# A nanobody against a nucleotidyltransferase

## The starting interface

The starting design is a nanobody (VHH) whose CDR1 and CDR2 loops lie against a largely hydrophobic surface of a nucleotidyltransferase.

Target: MNWVVTGSLGFALQGVPVEPHDIDIQTDKEGAYEIERLFSEFVIKKVTFSSTEKIRSHFGALMIDGIKVEIMGDIQKKVNDEWEPPVDINRYKRFVQIEGMKIPVLDLEL

Starting design: DVQLQESGGGLVQAGGSLRLSCAASGSLLSFLIIGWWRQAPGKEREFVARILLGIFRTLADSVKGRFTISIDSAENTLALQMNRLKPEDTAVYYCFAASGSEYWGQGTQVTVSS

Here is the predicted structure of the unmutated complex.
């Protein structure tokens, strides 16, 4: 499965001085539904296609130990009144080493 | 695809310690869930400890304060340090990993004598 941590935790893992409270996960559509299945006991919002004026994705949410985890599959943003293709997380993935673990994050220097 | 192999089980007296290890044929660092489950004779398999999203370490209430879960990056192994063991900890201990697909080890026996 192809996934990355993004949002404030992704920034903090890459050295930005921010205090993360939530975890944001970007993946593809299939990954979003697999995460929902695998973490089904923690689901607070089932994965479904969701859209605002500027951002759309296959969106869901988990609650783990009081911490919200948001999942975005095939996230797209609208630029110049047109939806761009889903963000290519493979192209912008990097790894951060913590306690012997390599955590995939979305590169800050996009 | 991924193969998991547990080691470090055995016989120990109550109050003693054991350290379990789980080796993986692929990188443990890429799993959404990695952890330990156990099954005592005549009981269902139960959760012991896990690392979620590489960040959250959670333990079953029955082992909090006694067990510690960790990853050894140099050896690419998942470890369970078990201290102050009780006869109730007697079970087969399974390594588990998931990242879309779910993988189980063959299990290692832990026996705690009174």
């Amino acid at each position: 499965m192809n996934w990355v941590v993004t949002g404030s935790l992704g920034f903090a893992l890459q050295g930005v001085p921010v205090e993360p409270h939530d975890i944001d996960i970007q993946t593809d559509k299939e990954g979003a539904y697999e995460i929902e299945r695998l973490f089904s006991e923690f689901v607070i919002k089932k994965v479904t296609f969701s859209s605002t004026e500027k951002i759309r994705s296959h969106f869901g949410a988990l609650m783990i130990d009081g911490i919200k985890v948001e999942i975005m599959g095939d996230i797209q943003k609208k630029v110049n009144d047109e939806w761009e293709p889903p963000v290519d997380i493979n192209r912008y993935k990097r790894f951060v080493q913590i306690e012997g673990m390599k955590i995939p994050v979305l590169d800050l220097e996009l | 695809d991924v193969q998991l192999q547990e080691s470090g089980g055995g016989l120990v007296q109550a109050g003693g310690s054991l350290r379990l290890s789980c080796a993986a044929s692929g990188s443990l660092l890429s799993f959404l869930i990695i952890g330990w489950w156990r099954q005592a004779p005549g009981k269902e398999r139960e959760f012991v400890a896990r690392i979620l999203l590489g960040i959250f370490r959670t333990l079953a209430d029955s082992v909090k304060g006694r067990f510690t879960i960790s990853i050894d990056s140099a050896e690419n192994t998942l470890a369970l340090q078990m201290n102050r063991l009780k006869p109730e900890d007697t079970a087969v201990y399974y390594c588990f990993a998931a990242s879309g697909s779910e993988y189980w080890g063959q299990g290692t026996q832990v026996t705690v004598s009174s």

All structures and binding verdicts here are computed, with no experiment behind them. Numbering is sequential along each chain and follows no antibody scheme.

Binder Leu32, Ile33, Leu52 and Leu53 gather around target Phe39, while binder Phe56 rests against target Ile23, Ile64, Ile67 and Val69. Salt bridges join binder Arg50 to target Glu41 and binder Glu102 to target Arg37.

Each step modifies the reference, meaning the best design so far, and is judged against it. Only improvements carry forward.

## The hydrophobic patch and its charged border

Problem 1. Verdict on I55F with S99W?

Solution. Predicted neutral. Binder position 55 trades target Ile23 for Leu9 and Pro20. Where serine hardly made contact, binder Trp99 reaches target Met1, Trp3, Ile25, Ile35 and Phe39. However, the pose shifts and binder Leu32 loses target Met1, Trp3 and Ile35, so gains and losses may cancel.

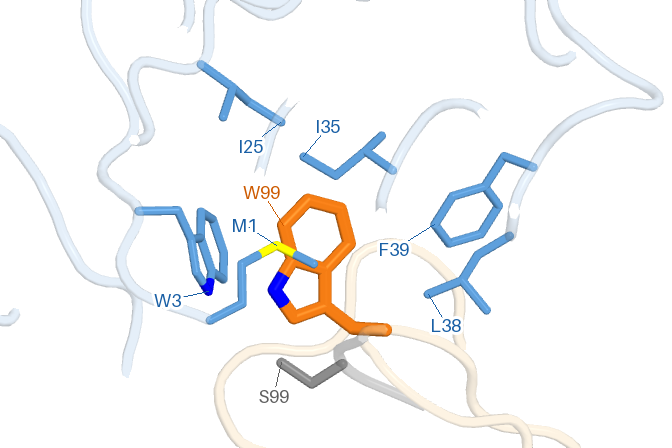
S99W near target Met1, Trp3 and Phe39, with the old side chain gray, the new one orange and target residues blue. In every panel, a dashed line is a polar contact in that particular model; the text counts only contacts that most of the models share.

Problem 2. Briefly: R50F and binding?

Solution. Predicted to impair it severely. No reliable pose emerges. Phenylalanine cannot replace the binder arginine's salt bridge to target Glu41, which suggests that this charge pair matters.

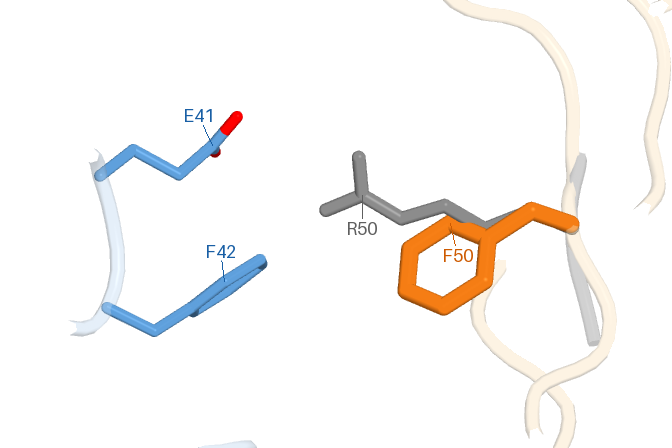
R50F overlaid on the reference pose, beside target Glu41 and Phe42.

Problem 3. Is binding worse or better with G100R and E102D?

Solution. Neither; the prediction is about unchanged. Binder Arg100 forms salt bridges with target Asp28 and Glu30, replacing glycine's backbone hydrogen bond to target Arg37. The binder's shorter Asp102 also lets go of that arginine, so one set of polar contacts seems to offset another.

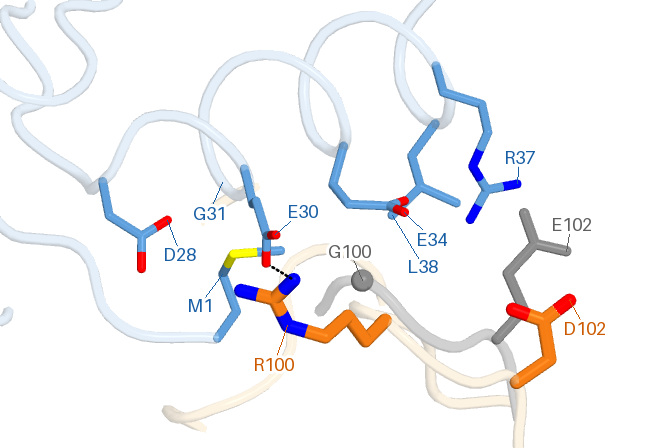
G100R and E102D near target Asp28, Glu30 and Arg37.

Problem 4. Which direction does binding move with L29M and R57N?

Solution. Sharply downward, in the prediction. In the reference, binder Leu29 lies against target Met101 and Lys102, while binder Arg57 grazes target Glu99 and Met101. The variant cannot be placed confidently, and neither substitution can be blamed alone.

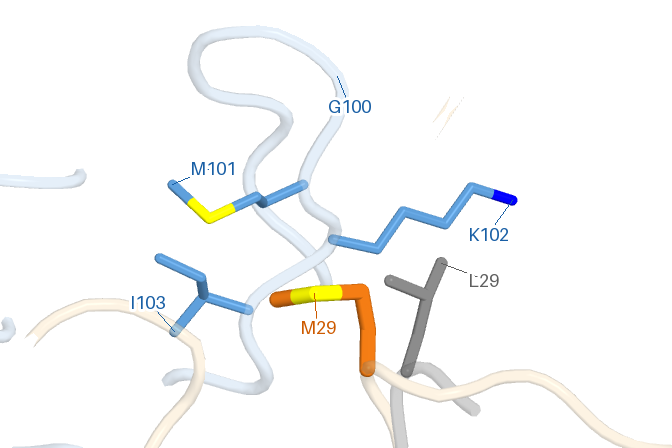
L29M beside target Met101 and Lys102.

Problem 5. Verdict on S99G with G100R?

Solution. Predicted detrimental. Binder Ser99 makes little contact in the reference, while the neighbouring Gly100 backbone bonds to target Arg37. Moving the glycine and adding a charge may alter the loop, but there is no dependable pose to confirm this.

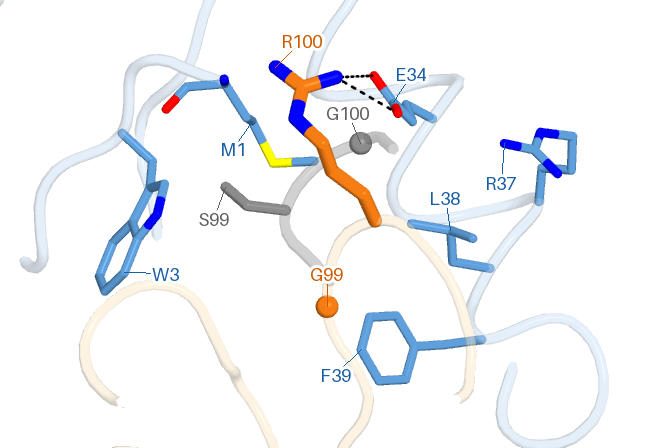
S99G and G100R near target Met1, Arg37 and Leu38.

Problem 6. What does L53E do to binding?

Solution. It impairs predicted binding, and the pose becomes uncertain. Binder Leu53 touches target Phe39 in hydrophobic surroundings, where burying glutamate's charge is probably costly.

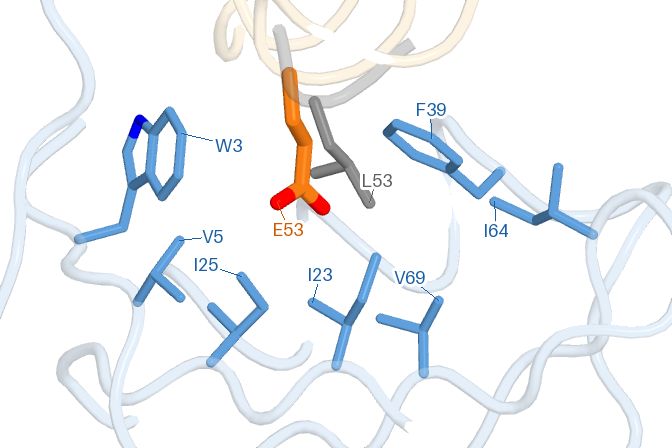
L53E overlaid on the reference pose, among target Trp3, Ile25 and Phe39.

Problem 7. Is binding worse or better with G54V and F56I?

Solution. Neither, as modelled. Binder Ile56 keeps target Ile23 and Ile64 but loses Ile67 and Val69. Binder Val54 now rests on target Trp3 and Met101, where glycine offered little, and this may compensate for the missing ring.

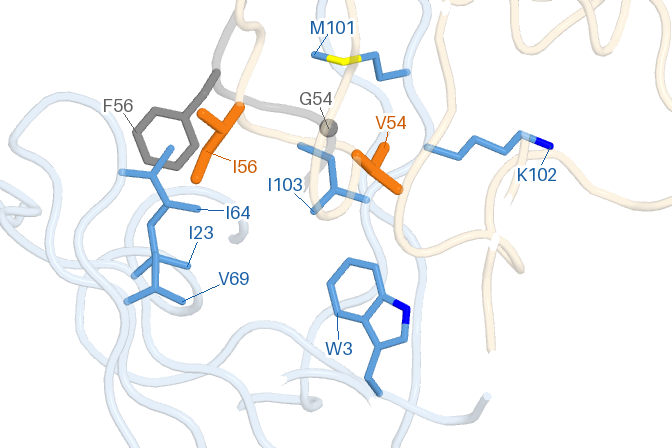
G54V and F56I near target Trp3, Ile23, Ile64 and Met101.

## Around the polar rim

Problem 8. Which direction does binding move with G100R alone?

Solution. Downward, by prediction. The reference's backbone bond to target Arg37 gives way to an uncertain pose. The same arginine is tolerated alongside E102D in step 3, so its effect appears to depend on the surrounding loop.

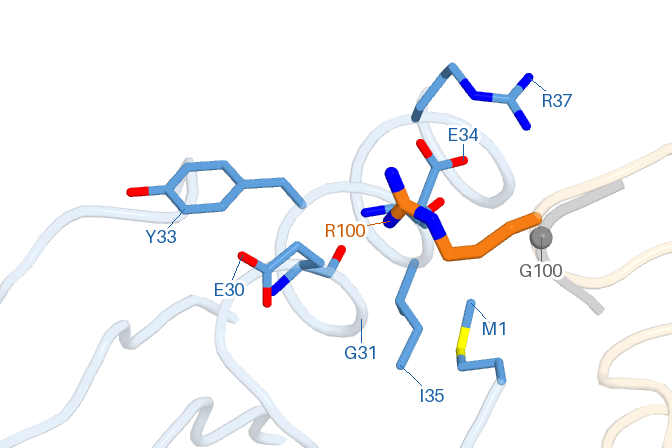
G100R overlaid on the reference pose, near target Glu30, Glu34 and Arg37.

Problem 9. Verdict on T58Q?

Solution. Predicted beneficial, so it enters the reference. Binder Thr58 only brushes target Asp65, whereas glutamine hydrogen-bonds to it, plausibly thanks to its longer reach. Binder Leu29 also gains contact with target Phe95.

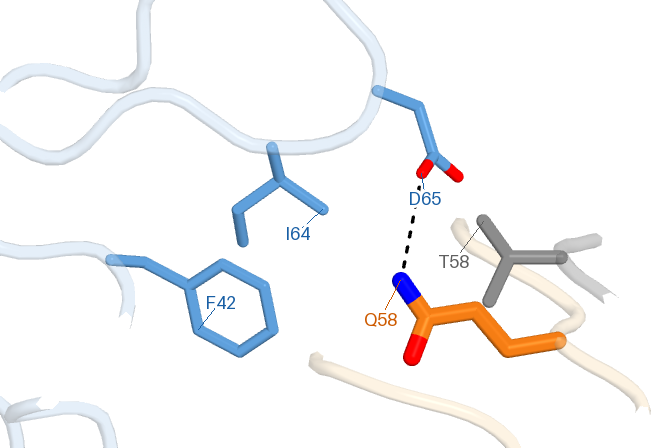
T58Q beside target Phe42, Ile64 and Asp65.

Problem 10. Briefly: G100S and binding?

Solution. No appreciable predicted effect. Serine preserves the bond to target Arg37, which uses only the binder's backbone. Binder Ser30 and Ser99 gain hydrogen bonds while binder Leu32 loses target Trp3, without net benefit.

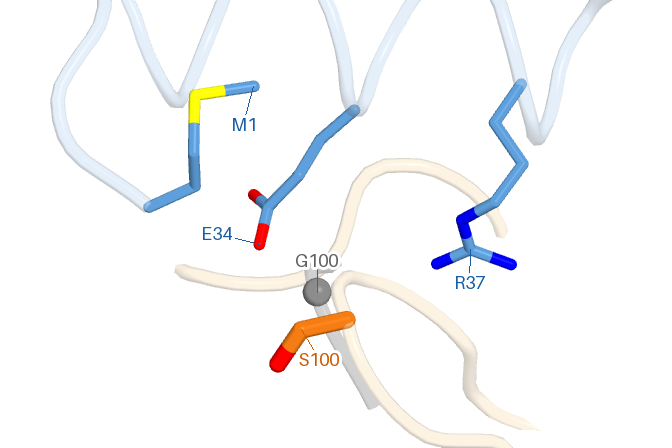
G100S near target Met1, Glu34 and Arg37.

Problem 11. Is binding worse or better with L29D?

Solution. Far better in the prediction, and L29D joins T58Q in the reference. Binder position 29 gives up target Phe95 but stays against Lys102, whose positive charge should suit aspartate. Elsewhere, binder Glu102 gains a salt bridge to target Arg37, binder Ile71 meets target Gly100, and binder Ile33 replaces Leu32 against target Leu38. These modest changes do not fully explain so large a gain.

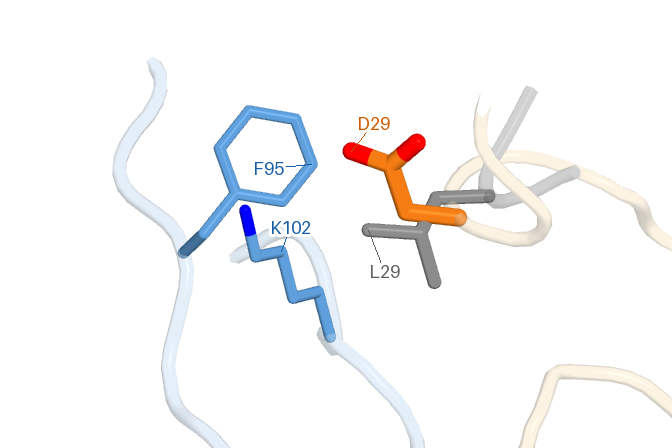
L29D beside target Phe95 and Lys102.

Problem 12. Which direction does binding move with G100W?

Solution. Nowhere; predicted binding stays roughly flat. Binder Trp100 spreads over target Met1, Glu30, Gly31 and Glu34, but the backbone bond to target Arg37 disappears. Covering this partly acidic surface with a large ring apparently earns little.

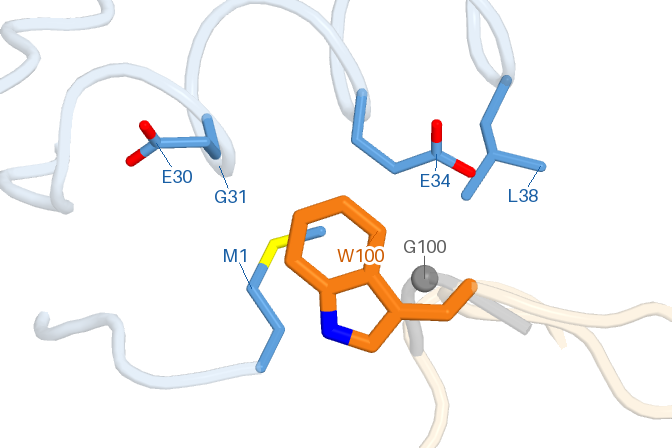
G100W near target Met1, Glu30, Gly31 and Glu34.

## The core and its neighbours

Problem 13. Verdict on F31S with L53F?

Solution. Predicted beneficial, and both enter the reference. Binder Leu53 touches target Trp3 and Phe39; phenylalanine keeps these and adds target Ile25, Ile35, Leu62, Ile64 and Val69. Binder position 31 makes only glancing contact either way. Fuller packing of the hydrophobic pocket is a plausible explanation, though neither substitution is tested alone.

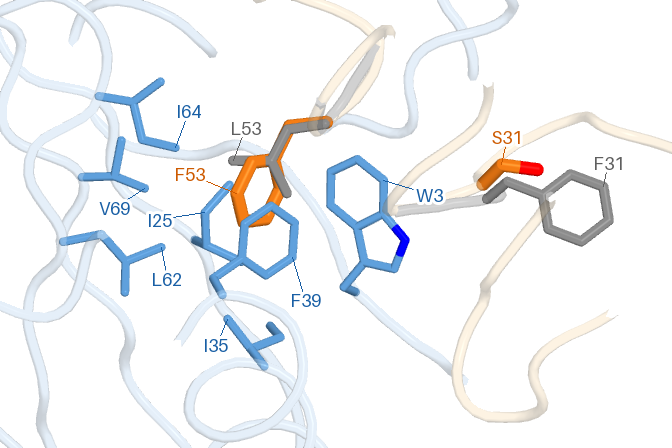
F31S and L53F with target Trp3, Ile25, Phe39 and Leu62.

Problem 14. What does R57K do to binding?

Solution. Essentially nothing, as computed. In this reference, binder Arg57 holds target Glu99 through a salt bridge and a hydrogen bond to its backbone. Lysine keeps the charge but loses both links, suggesting that they are dispensable here.

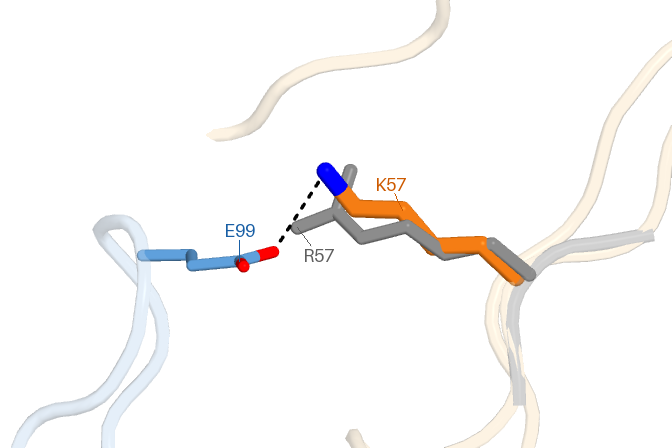
R57K beside target Glu99.

Problem 15. Is binding worse or better with S99R?

Solution. Neither; the prediction holds steady. Serine and arginine at binder position 99 make the same backbone-to-backbone hydrogen bond with target Met1, and the longer side chain finds no partner.

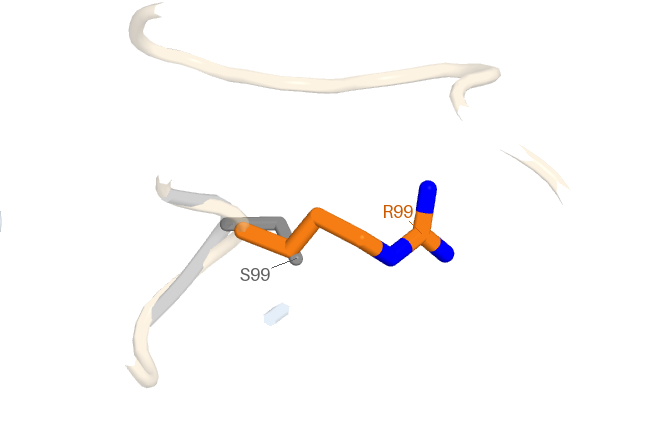
S99R, with no target residue near enough to draw.

Problem 16. Which direction does binding move with L32M and F56T?

Solution. Steeply downward, as modelled. Binder Met32 keeps leucine's partners, but the small, polar Thr56 scarcely reaches the patch around target Ile23, Ile64 and Ile67 that phenylalanine covered. Binder Phe53 also loses target Ile35 and Ile64. The contacts point toward F56T, although this step does not isolate it.

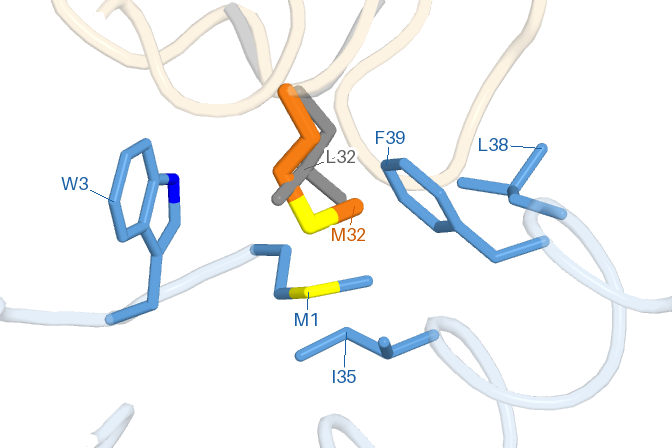
L32M among target Met1, Trp3, Ile35 and Phe39.

## The whole interface

The best design comes from step 13 and carries L29D, F31S, L53F and T58Q. Its interface is confidently modelled, and its predicted binding is far better than the starting design's.

Final design: DVQLQESGGGLVQAGGSLRLSCAASGSLDSSLIIGWWRQAPGKEREFVARILFGIFRQLADSVKGRFTISIDSAENTLALQMNRLKPEDTAVYYCFAASGSEYWGQGTQVTVSS

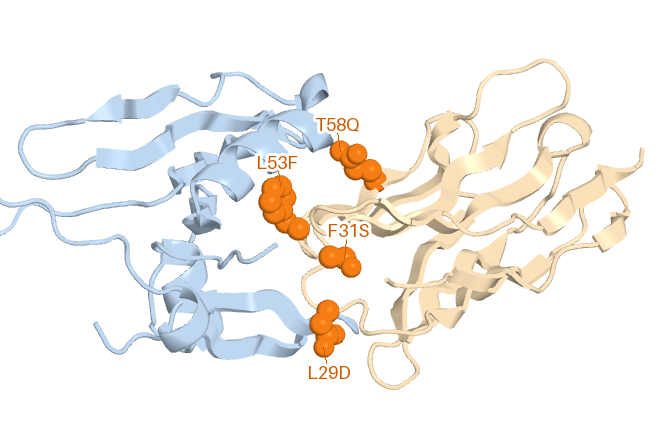
The final complex, with the target pale blue, the binder pale orange and the side chains that differ from the start as orange spheres.

The predictions favor a hydrophobic core. Binder Leu32, Ile33, Leu52 and Phe53 surround target Phe39, and binder Phe56 covers target Ile23, Ile64, Ile67 and Val69. Large nonpolar side chains appear to suit binder positions 53 and 56, although the evidence for rings comes from paired substitutions.

At the rim, they favor matched polar partners: binder Arg50 for target Glu41, binder Gln58 for target Asp65, and binder Asp29 for target Lys102, a pair that forms a salt bridge in the final model. In CDR3, binder Glu102 pairs with target Arg37, while extra bulk at binder positions 99 and 100 brings no predicted gain.

They disfavor replacing binder Arg50 with a nonpolar ring, putting a negative charge at position 53, and introducing Arg100 while Glu102 remains. The pairs L29M with R57N and L32M with F56T are also predicted to cost heavily.